The target was Complexin-2 from Selenomonas, possibly a single domain of the protein. Its binding site combined helical surfaces with loops, and the binder was a nanobody of 122 residues.

Target sequence: MALCYQPDQYPELLKSYMQEAYAALEHEDQHHYEMAVSKITMELKYLVKSHFLTDGEAEEMKSYFWGQVV

Starting nanobody: QVQLQESGGGSVQAGGSLTLSCAASGYTSSIIRMGWFRQAPGKENEGVAAIEWSSGAATYADSVKGRFTISRDNAKDTVYLRMNSLKPEDTAIYYCASVDRNRRNGPLAIYWGQGTQVTVSS

The predicted pose of the binder on its target:
Amino acid sequence: MALCYQPDQYPELLKSYMQEAYAALEHEDQHHYEMAVSKITMELKYLVKSHFLTDGEAEEMKSYFWGQVV
Amino acid sequence: QVQLQESGGGSVQAGGSLTLSCAASGYTSSIIRMGWFRQAPGKENEGVAAIEWSSGAATYADSVKGRFTISRDNAKDTVYLRMNSLKPEDTAIYYCASVDRNRRNGPLAIYWGQGTQVTVSS
């Protein structure tokens, strides 16, 4: 399955959390997937607060990850 | 694959100045924004400054406003951070970062450099 966001293209914390998310998805572990995506969401909020990402950019990434569980 | 390489770090006395550079190489045609973060020992990562690639609009952390200036050279895919009136509190590893979109309407990509050390002695 082709993954939209490749962890190796991201700085630490996002990289680790994306790896957790994709491992959970591969093992069909919904609970751990949701925990990992929550961590991704928190880091994205930090990047918006730091003026590095716009709200729209962060929402784009957030929507991708939350959509995978459907 | 894009690589970011920081340079210009070093040791200076309080009140001194340094200019950091970060060159992007590889497939770089879609840079949206570049910026600088820093991490002091035992502290959390802090956003320092960011610059919109096309417009040149800059943002700064409150802790560095008036002392640091971010700029870019679109032709060289390079961002700069001119740091004046340096304080011991500015001591940190400084990381360059970029937000890119590999193709129009494709997913975002975020790249992070290896970091360059800045040490400010009192």
């Amino acid at each position: 399955m082709a993954l939209c966001y490749q962890p190796d293209q991201y700085p630490e914390l996002l990289k680790s959390y994306m790896q957790e998310a994709y491992a959970a998805l591969e093992h069909e572990d919904q609970h751990h997937y949701e925990m990992a995506v929550s961590k991704i969401t928190m880091e994205l909020k930090y990047l918006v607060k730091s003026h590095f990402l716009t709200d729209g950019e962060a929402e784009e990434m957030k929507s991708y990850f939350w959509g995978q569980v459907v | 694959q894009v690589q970011l390489q920081e340079s210009g770090g070093g040791s200076v006395q309080a009140g001194g100045s340094l200019t950091l550079s970060c060159a992007a190489s590889g497939y770089t045609s879609s840079i949206i924004r570049m910026g600088w973060f820093r991490q002091a020992p035992g502290k959390e990562n802090e956003g320092v400054a960011a610059i919109e690639w096309s417009s040149g609009a800059a943002t700064y952390a409150d802790s560095v406003k008036g002392r640091f200036t971010i700029s870019r050279d679109n032709a060289k895919d390079t961002v700069y951070l001119r740091m004046n009136s340096l304080k011991p509190e500015d001591t940190a590893i400084y990381y360059c970062a970029s937000v890119d979109r590999n193709r129009r309407n494709g997913p975002l990509a975020i790249y992070w450099g290896q970091g360059t050390q800045v040490t400010v002695s009192s």

Residues are numbered sequentially along each chain, not by an antibody scheme. Every structure and binding change described here was computed by a model that judges predicted interfaces, and none was measured.

The site included the target's loop residues Cys4, Tyr5, Gln9 to Pro11 and His51 to Thr54, along with helical residues such as Tyr46, Leu47, Glu57, Glu60 and Met61. The nanobody met them with its three binding loops, CDR1 to CDR3, and part of its framework. Each step altered the nanobody and was compared with the current lead, the best design up to that point.

The first step was I110F, in CDR3, where isoleucine rested against the target's Tyr10, Pro11 and Leu53. The variant was predicted to bind about as well as the starting design, which remained the lead. Phenylalanine kept Tyr10 and Leu53 and reached Leu14 and Phe52, but it left Pro11, and the binder's Asn45 lost a hydrogen bond to the target's Tyr46. The gains and losses may have cancelled.

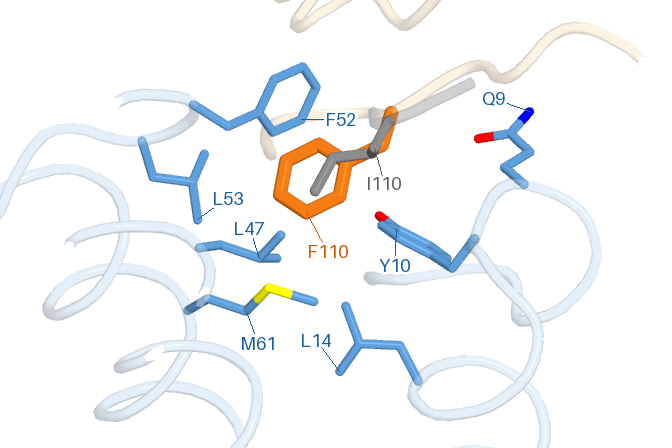
I110F near the target's Tyr10, Leu14, Phe52 and Leu53, with the old side chain gray, the new one orange and target residues blue. Here and below, any dashes link polar atoms that lie close in one sampled model; the discussion ignores those that don't recur across predictions.

Next came S98E, at a CDR3 serine that only grazed the target's Phe52. Predicted binding was essentially unchanged, and the substitution was dropped. Glutamate was just as marginal a contact, with no apparent partner for its charge. Elsewhere the binder's Ile110 gained contact with Phe52, while its Asn45 lost a hydrogen bond to Tyr46.

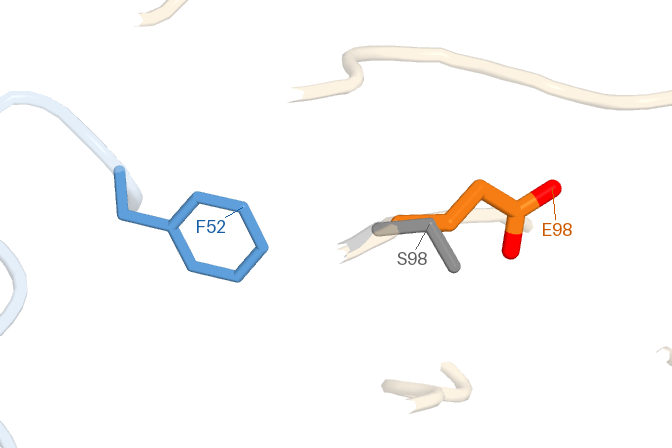
S98E beside the target's Phe52.

V99L lengthened a CDR3 side chain that lay against the target's Phe52 and Leu53. This design was predicted to bind better and became the current lead. Leucine touched the same residues, while the binder's Ile110 shifted from Leu53 to Phe52. The extra carbon probably filled the space beside this hydrophobic pair more snugly.

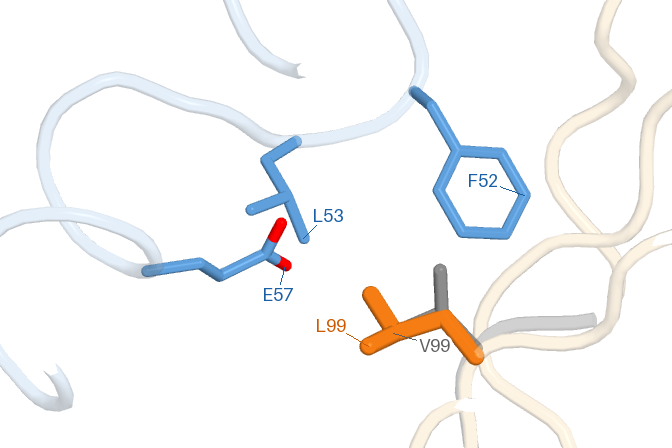
V99L with the target's Phe52, Leu53 and Glu57.

At the same position, L99T replaced the leucine now packed against the target's Phe52 and Leu53. The model predicted worse binding, so leucine stayed. Threonine merely brushed those residues and Glu57, and the binder's Ile110 lost its contact with Phe52. A short, partly polar side chain seems unable to cover this greasy patch.

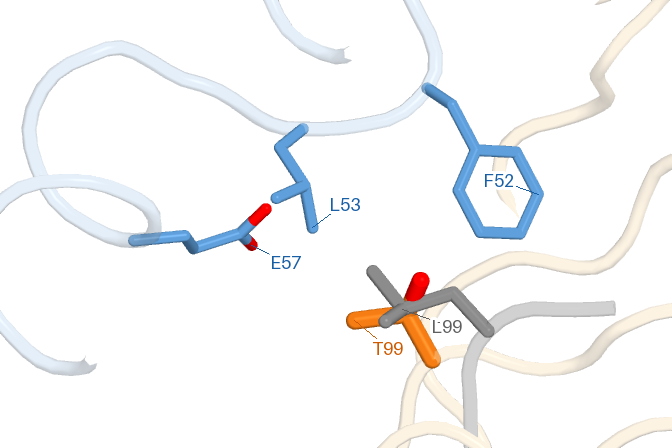
L99T with the target's Phe52, Leu53 and Glu57.

I110V removed a carbon from the isoleucine that, in the current lead, contacted the target's Tyr10 and Phe52. The variant was predicted to bind worse and was set aside. Valine kept both partners, and the binder's Trp112 even gained contact with Tyr10, so the contacts alone did not explain the decline. Looser packing by the smaller side chain is one possibility.

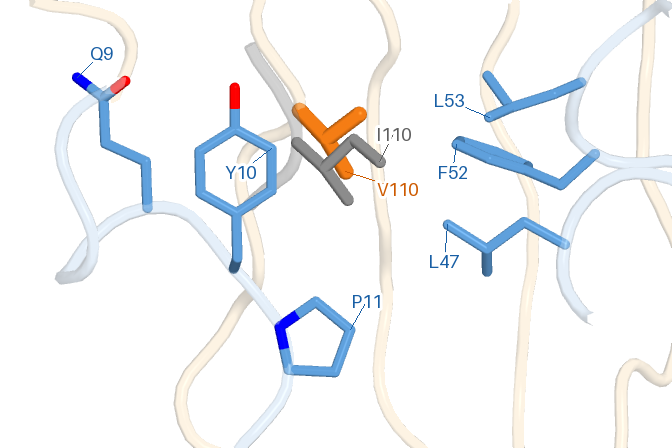
I110V among the target's Tyr10, Pro11, Phe52 and Leu53.

The following step combined R33L in CDR1 with A97Q in CDR3. Arg33 had lain against the target's Phe52, hydrogen-bonded to its backbone and formed a salt bridge with Glu57, while Ala97 also touched Phe52. The pair was predicted to bind far worse, and neither substitution was kept. The model could not place the variant on the target with confidence. Leucine cannot make arginine's polar bonds, and glutamine may have crowded Phe52, but their effects could not be separated.

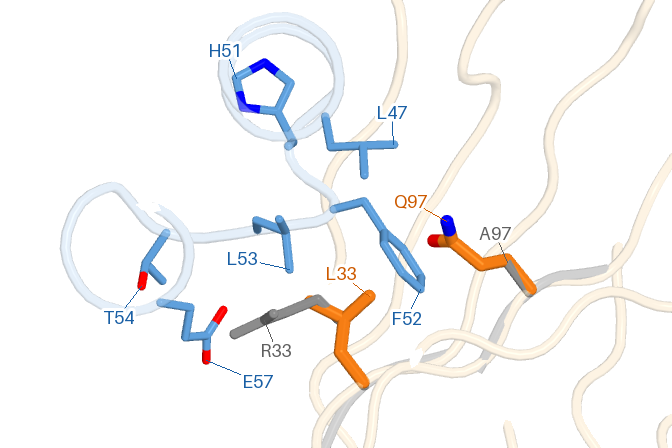
R33L and A97Q, laid onto the earlier design's pose, near the target's His51, Phe52 and Glu57.

M34A and D100N were also made together. Met34, in CDR1, had only slight contact with the target's Phe52, and Asp100, in CDR3, had no stable partner on the target. Predicted binding hardly moved, and the current lead stood. Alanine still skimmed Phe52 and asparagine found no steady contact, suggesting that both positions were peripheral.

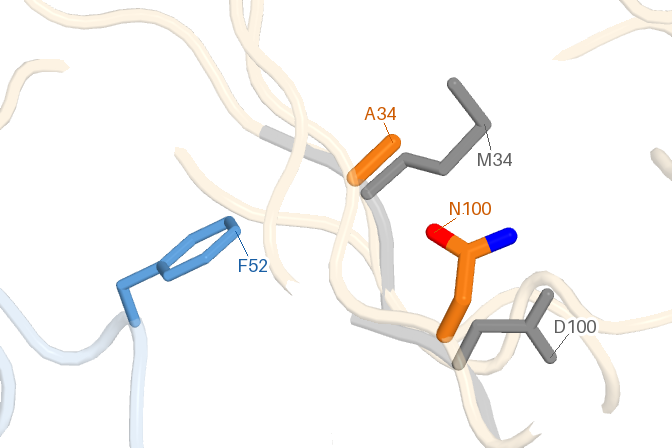
M34A and D100N, shown with the target's Phe52.

L99F and L108I changed two CDR3 leucines. Leu99 sat against the target's Phe52 and Leu53, while Leu108 touched Glu57, Glu60 and Met61 and hydrogen-bonded to Tyr10 through its own backbone. Far worse binding was predicted, and both leucines were retained. No reliable model of the complex emerged. The ring may have been too bulky at position 99, or isoleucine's branching near the backbone may have fitted poorly at 108.

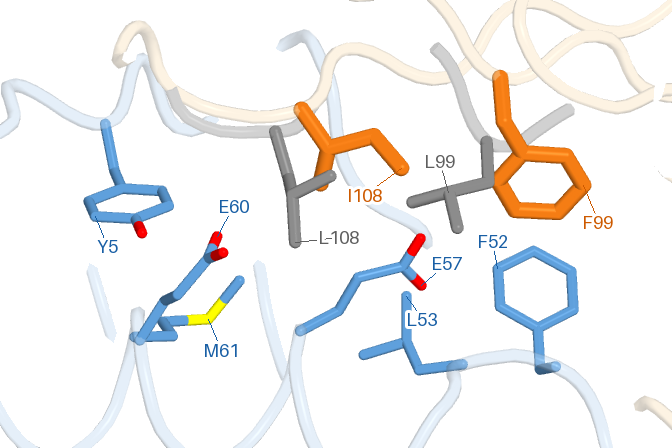
L99F and L108I with the target's Phe52, Leu53, Glu57, Glu60 and Met61.

L108F then changed only the leucine that lay along the target's Glu57, Glu60 and Met61. The variant was predicted to bind far better and took over as the current lead. Phenylalanine preserved the backbone hydrogen bond to Tyr10 and the contacts with Glu57 and Met61, and it exchanged Glu60 for packing against Tyr10 and Leu53. Its broad ring probably buried more nonpolar surface between the target's loops and helix, outweighing the contact that the binder's Tyr111 lost with Gln9.

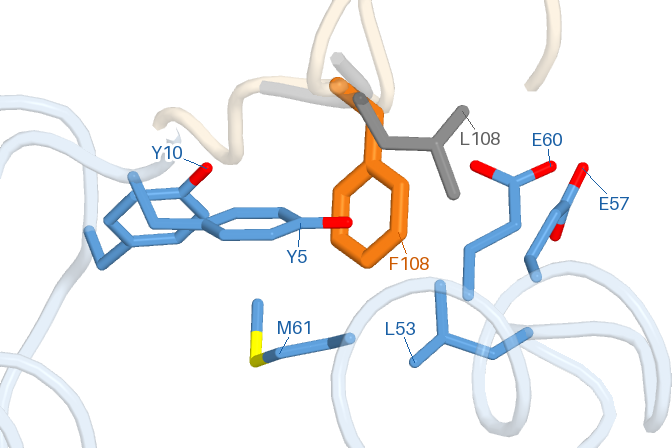
L108F among the target's Tyr10, Leu53, Glu57, Glu60 and Met61.

In CDR2, T59E replaced a threonine that leaned on the target's His51. The model predicted no real difference in binding, so threonine remained. Glutamate leaned on His51 too, without forming a salt bridge or hydrogen bond, and its charge apparently added little.

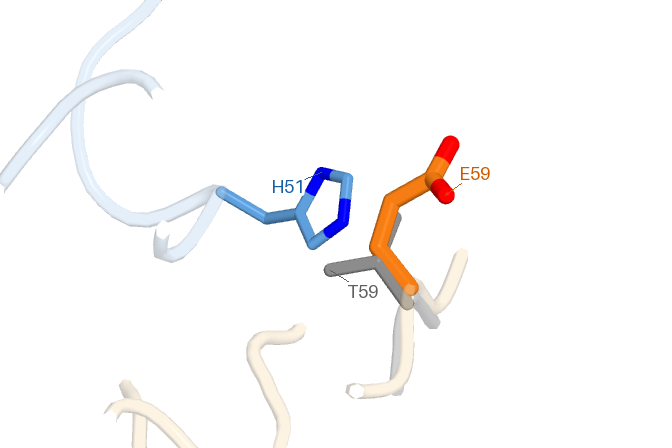
T59E beside the target's His51.

A109I and Y111G were introduced together in CDR3, where Ala109 touched the target's Gln9 and Tyr111 now only grazed it. This design was predicted to bind better, and both substitutions passed into the current lead. Isoleucine remained against Gln9, whereas glycine made no lasting contact. Isoleucine may have covered more of Gln9, or glycine may have let the loop settle, but neither was tested alone.

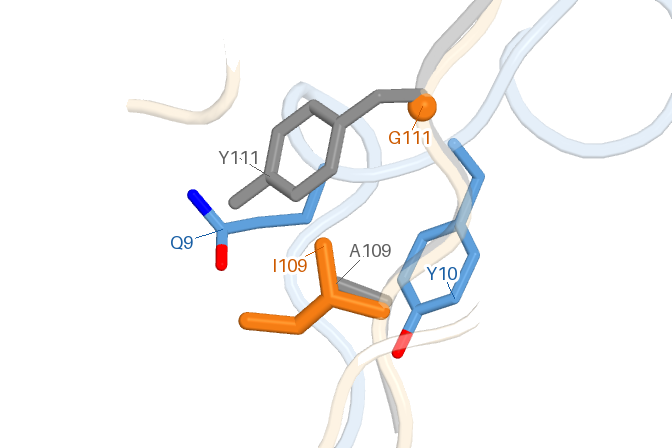
A109I and Y111G near the target's Gln9 and Tyr10.

S98Q returned to the serine at the fringe of the target's Phe52. The variant was predicted to bind much like the current lead and was not adopted. Glutamine made only a glancing contact, as glutamate had, which suggests that this side chain contributed little to the interface.

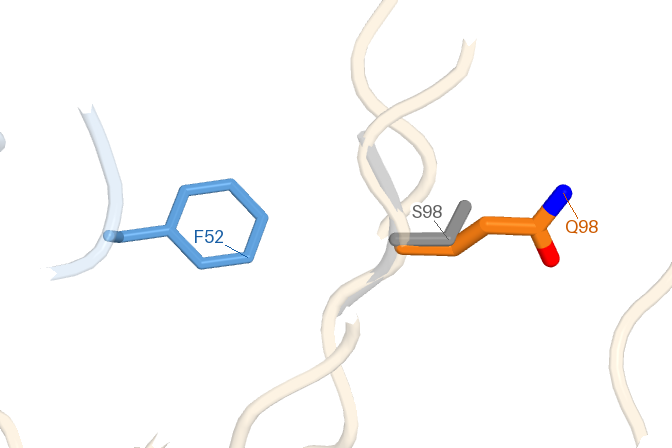
S98Q beside the target's Phe52.

P107S replaced the CDR3 proline that nestled against the target's Cys4 and Tyr5. Binding was predicted to be worse, and proline was kept. Serine still touched Tyr5 and hydrogen-bonded to the backbone of Cys4, while the binder's Asn102 and Asn105 gained hydrogen bonds to Gln9 and the Cys4 backbone, respectively. Such bonds compete with water, and they may not have repaid the loss of proline's packing and rigidity.

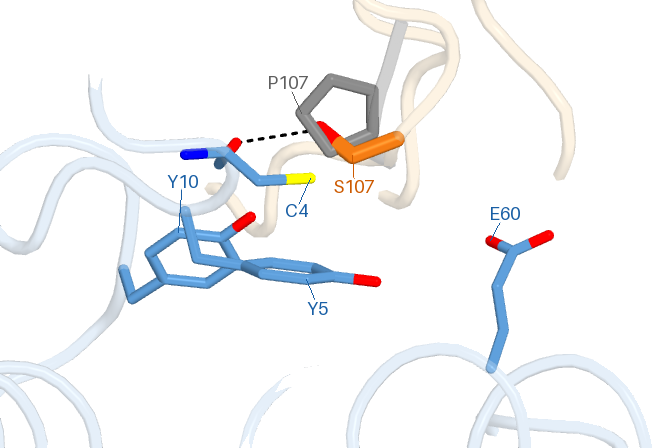
P107S with the target's Cys4, Tyr5 and Tyr10.

F108L and I109P altered neighboring CDR3 residues. Phe108 had contacted the target's Tyr10, Leu53, Glu57 and Met61, with a backbone hydrogen bond to Tyr10, and Ile109 had rested on Gln9. The combination was predicted to bind far worse and was discarded. Proline still touched Gln9, but leucine kept only Glu57 and lost the hydrogen bond. Removing the ring probably cost a good deal, given the earlier L108F result. Since leucine had previously made that hydrogen bond, proline may also have distorted the backbone.

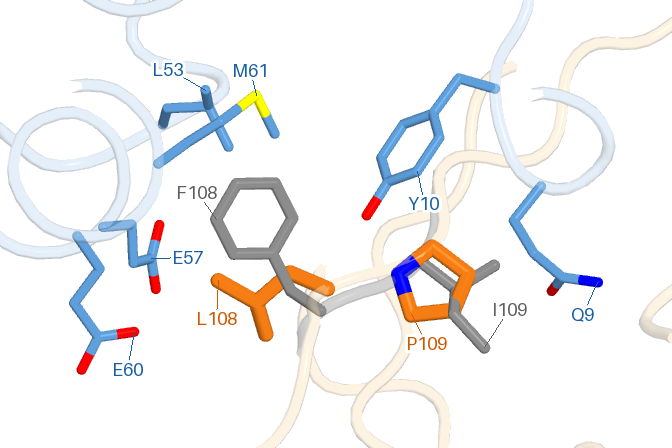
F108L and I109P with the target's Gln9, Tyr10, Leu53, Glu57 and Met61.

R33M changed the CDR1 arginine that packed against the target's Phe52, bonded to its backbone and paired with Glu57. On its own, this substitution was predicted to make binding worse, so arginine stayed. Methionine preserved the packing but neither polar interaction. A long side chain was apparently not enough without arginine's charged, hydrogen-bonding tip.

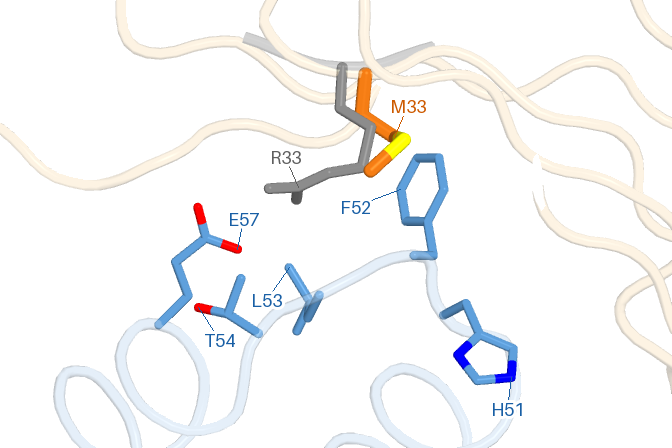
R33M near the target's Phe52 and Glu57.

F108H put a different ring in place of the phenylalanine seated among the target's Tyr10, Leu53, Glu57 and Met61. The variant was predicted to bind worse, leaving the current lead in place. Histidine retained the backbone bond to Tyr10 and the contact with Glu57, and it added a hydrogen bond to Glu60. However, it no longer packed against Tyr10, Leu53 or Met61, suggesting that hydrophobic coverage mattered more here than an extra polar bond.

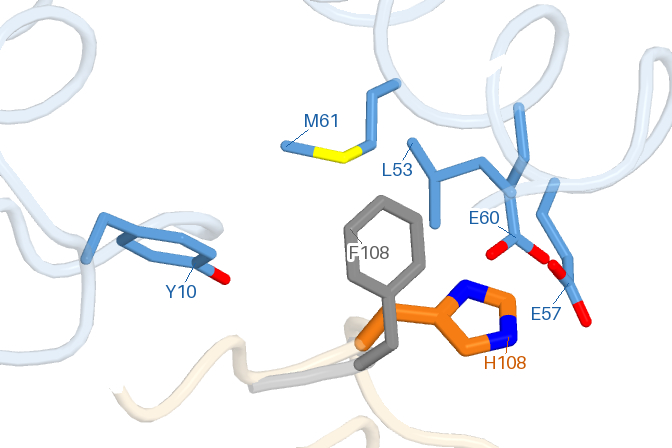
F108H among the target's Tyr10, Leu53, Glu57, Glu60 and Met61.

L99K and F108I replaced the leucine on the target's Phe52 and Leu53 and the phenylalanine among its Tyr10, Leu53, Glu57 and Met61. The model predicted far worse binding, and neither was carried forward. Lysine kept leucine's partners and formed a salt bridge with Glu57. Isoleucine made backbone hydrogen bonds to Tyr5 and Tyr10 and touched Glu57, Glu60 and Met61, but lost the packing on Tyr10 and Leu53.

Elsewhere, the binder's Arg101 lost its salt bridge with Glu60, and its Ile109 left Gln9. The target's Tyr46 lost a hydrogen bond to the binder's Asn45 while gaining others to the backbone of the binder's Glu46 and Gly47. The missing ring and a charge beside a hydrophobic patch were both plausible causes of the decline.

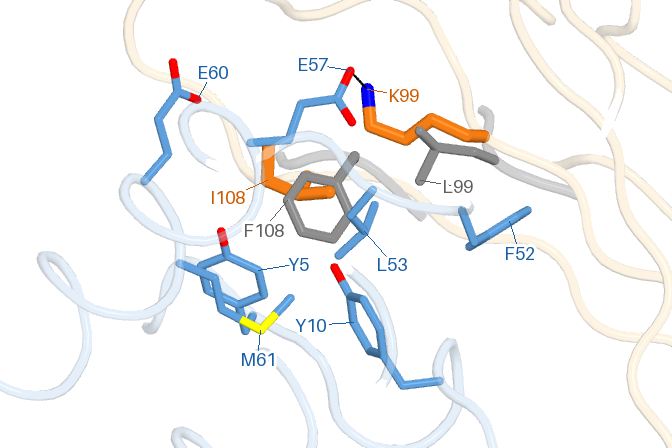
L99K and F108I with the target's Tyr5, Tyr10, Phe52, Leu53, Glu57 and Met61.

The best design overall carried V99L, L108F, A109I and Y111G. It was predicted to bind far better than the starting nanobody, with a confidently modelled interface.

Final nanobody: QVQLQESGGGSVQAGGSLTLSCAASGYTSSIIRMGWFRQAPGKENEGVAAIEWSSGAATYADSVKGRFTISRDNAKDTVYLRMNSLKPEDTAIYYCASLDRNRRNGPFIIGWGQGTQVTVSS

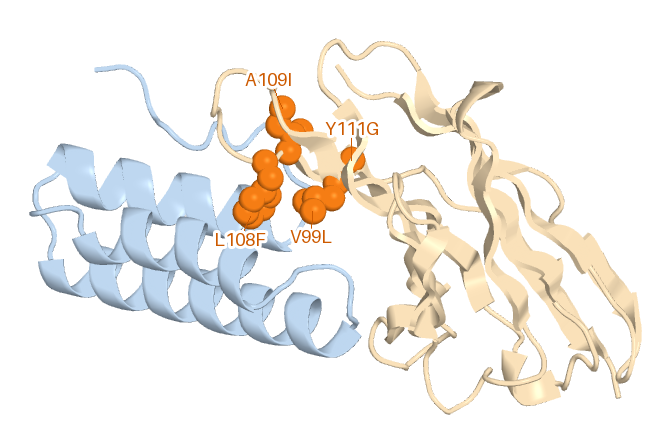
The final complex, with the target pale blue, the binder pale orange and the side chains that differ from the start shown as orange spheres.

Taken together, the predictions favored hydrophobic coverage of the target's Tyr10, Phe52, Leu53 and Met61. On the binder, that meant phenylalanine at 108, leucine at 99 and a side chain larger than valine at 110. They also favored proline at 107 against the target's Cys4 and Tyr5, arginine at 33 to engage Glu57 and the Phe52 backbone, and Ile109 with Gly111 as a pair near Gln9. The binder's Phe37, Asn45, Arg101 and Trp112 contributed contacts but were never varied, while positions 34, 59, 98 and 100 tolerated the substitutions tried.

The predictions argued against shrinking the central hydrophobic side chains, removing the charge at 33, or trading close packing for extra polar bonds. This target favored a binder that covered its nonpolar surface closely, with charged partners placed at the neighboring glutamates.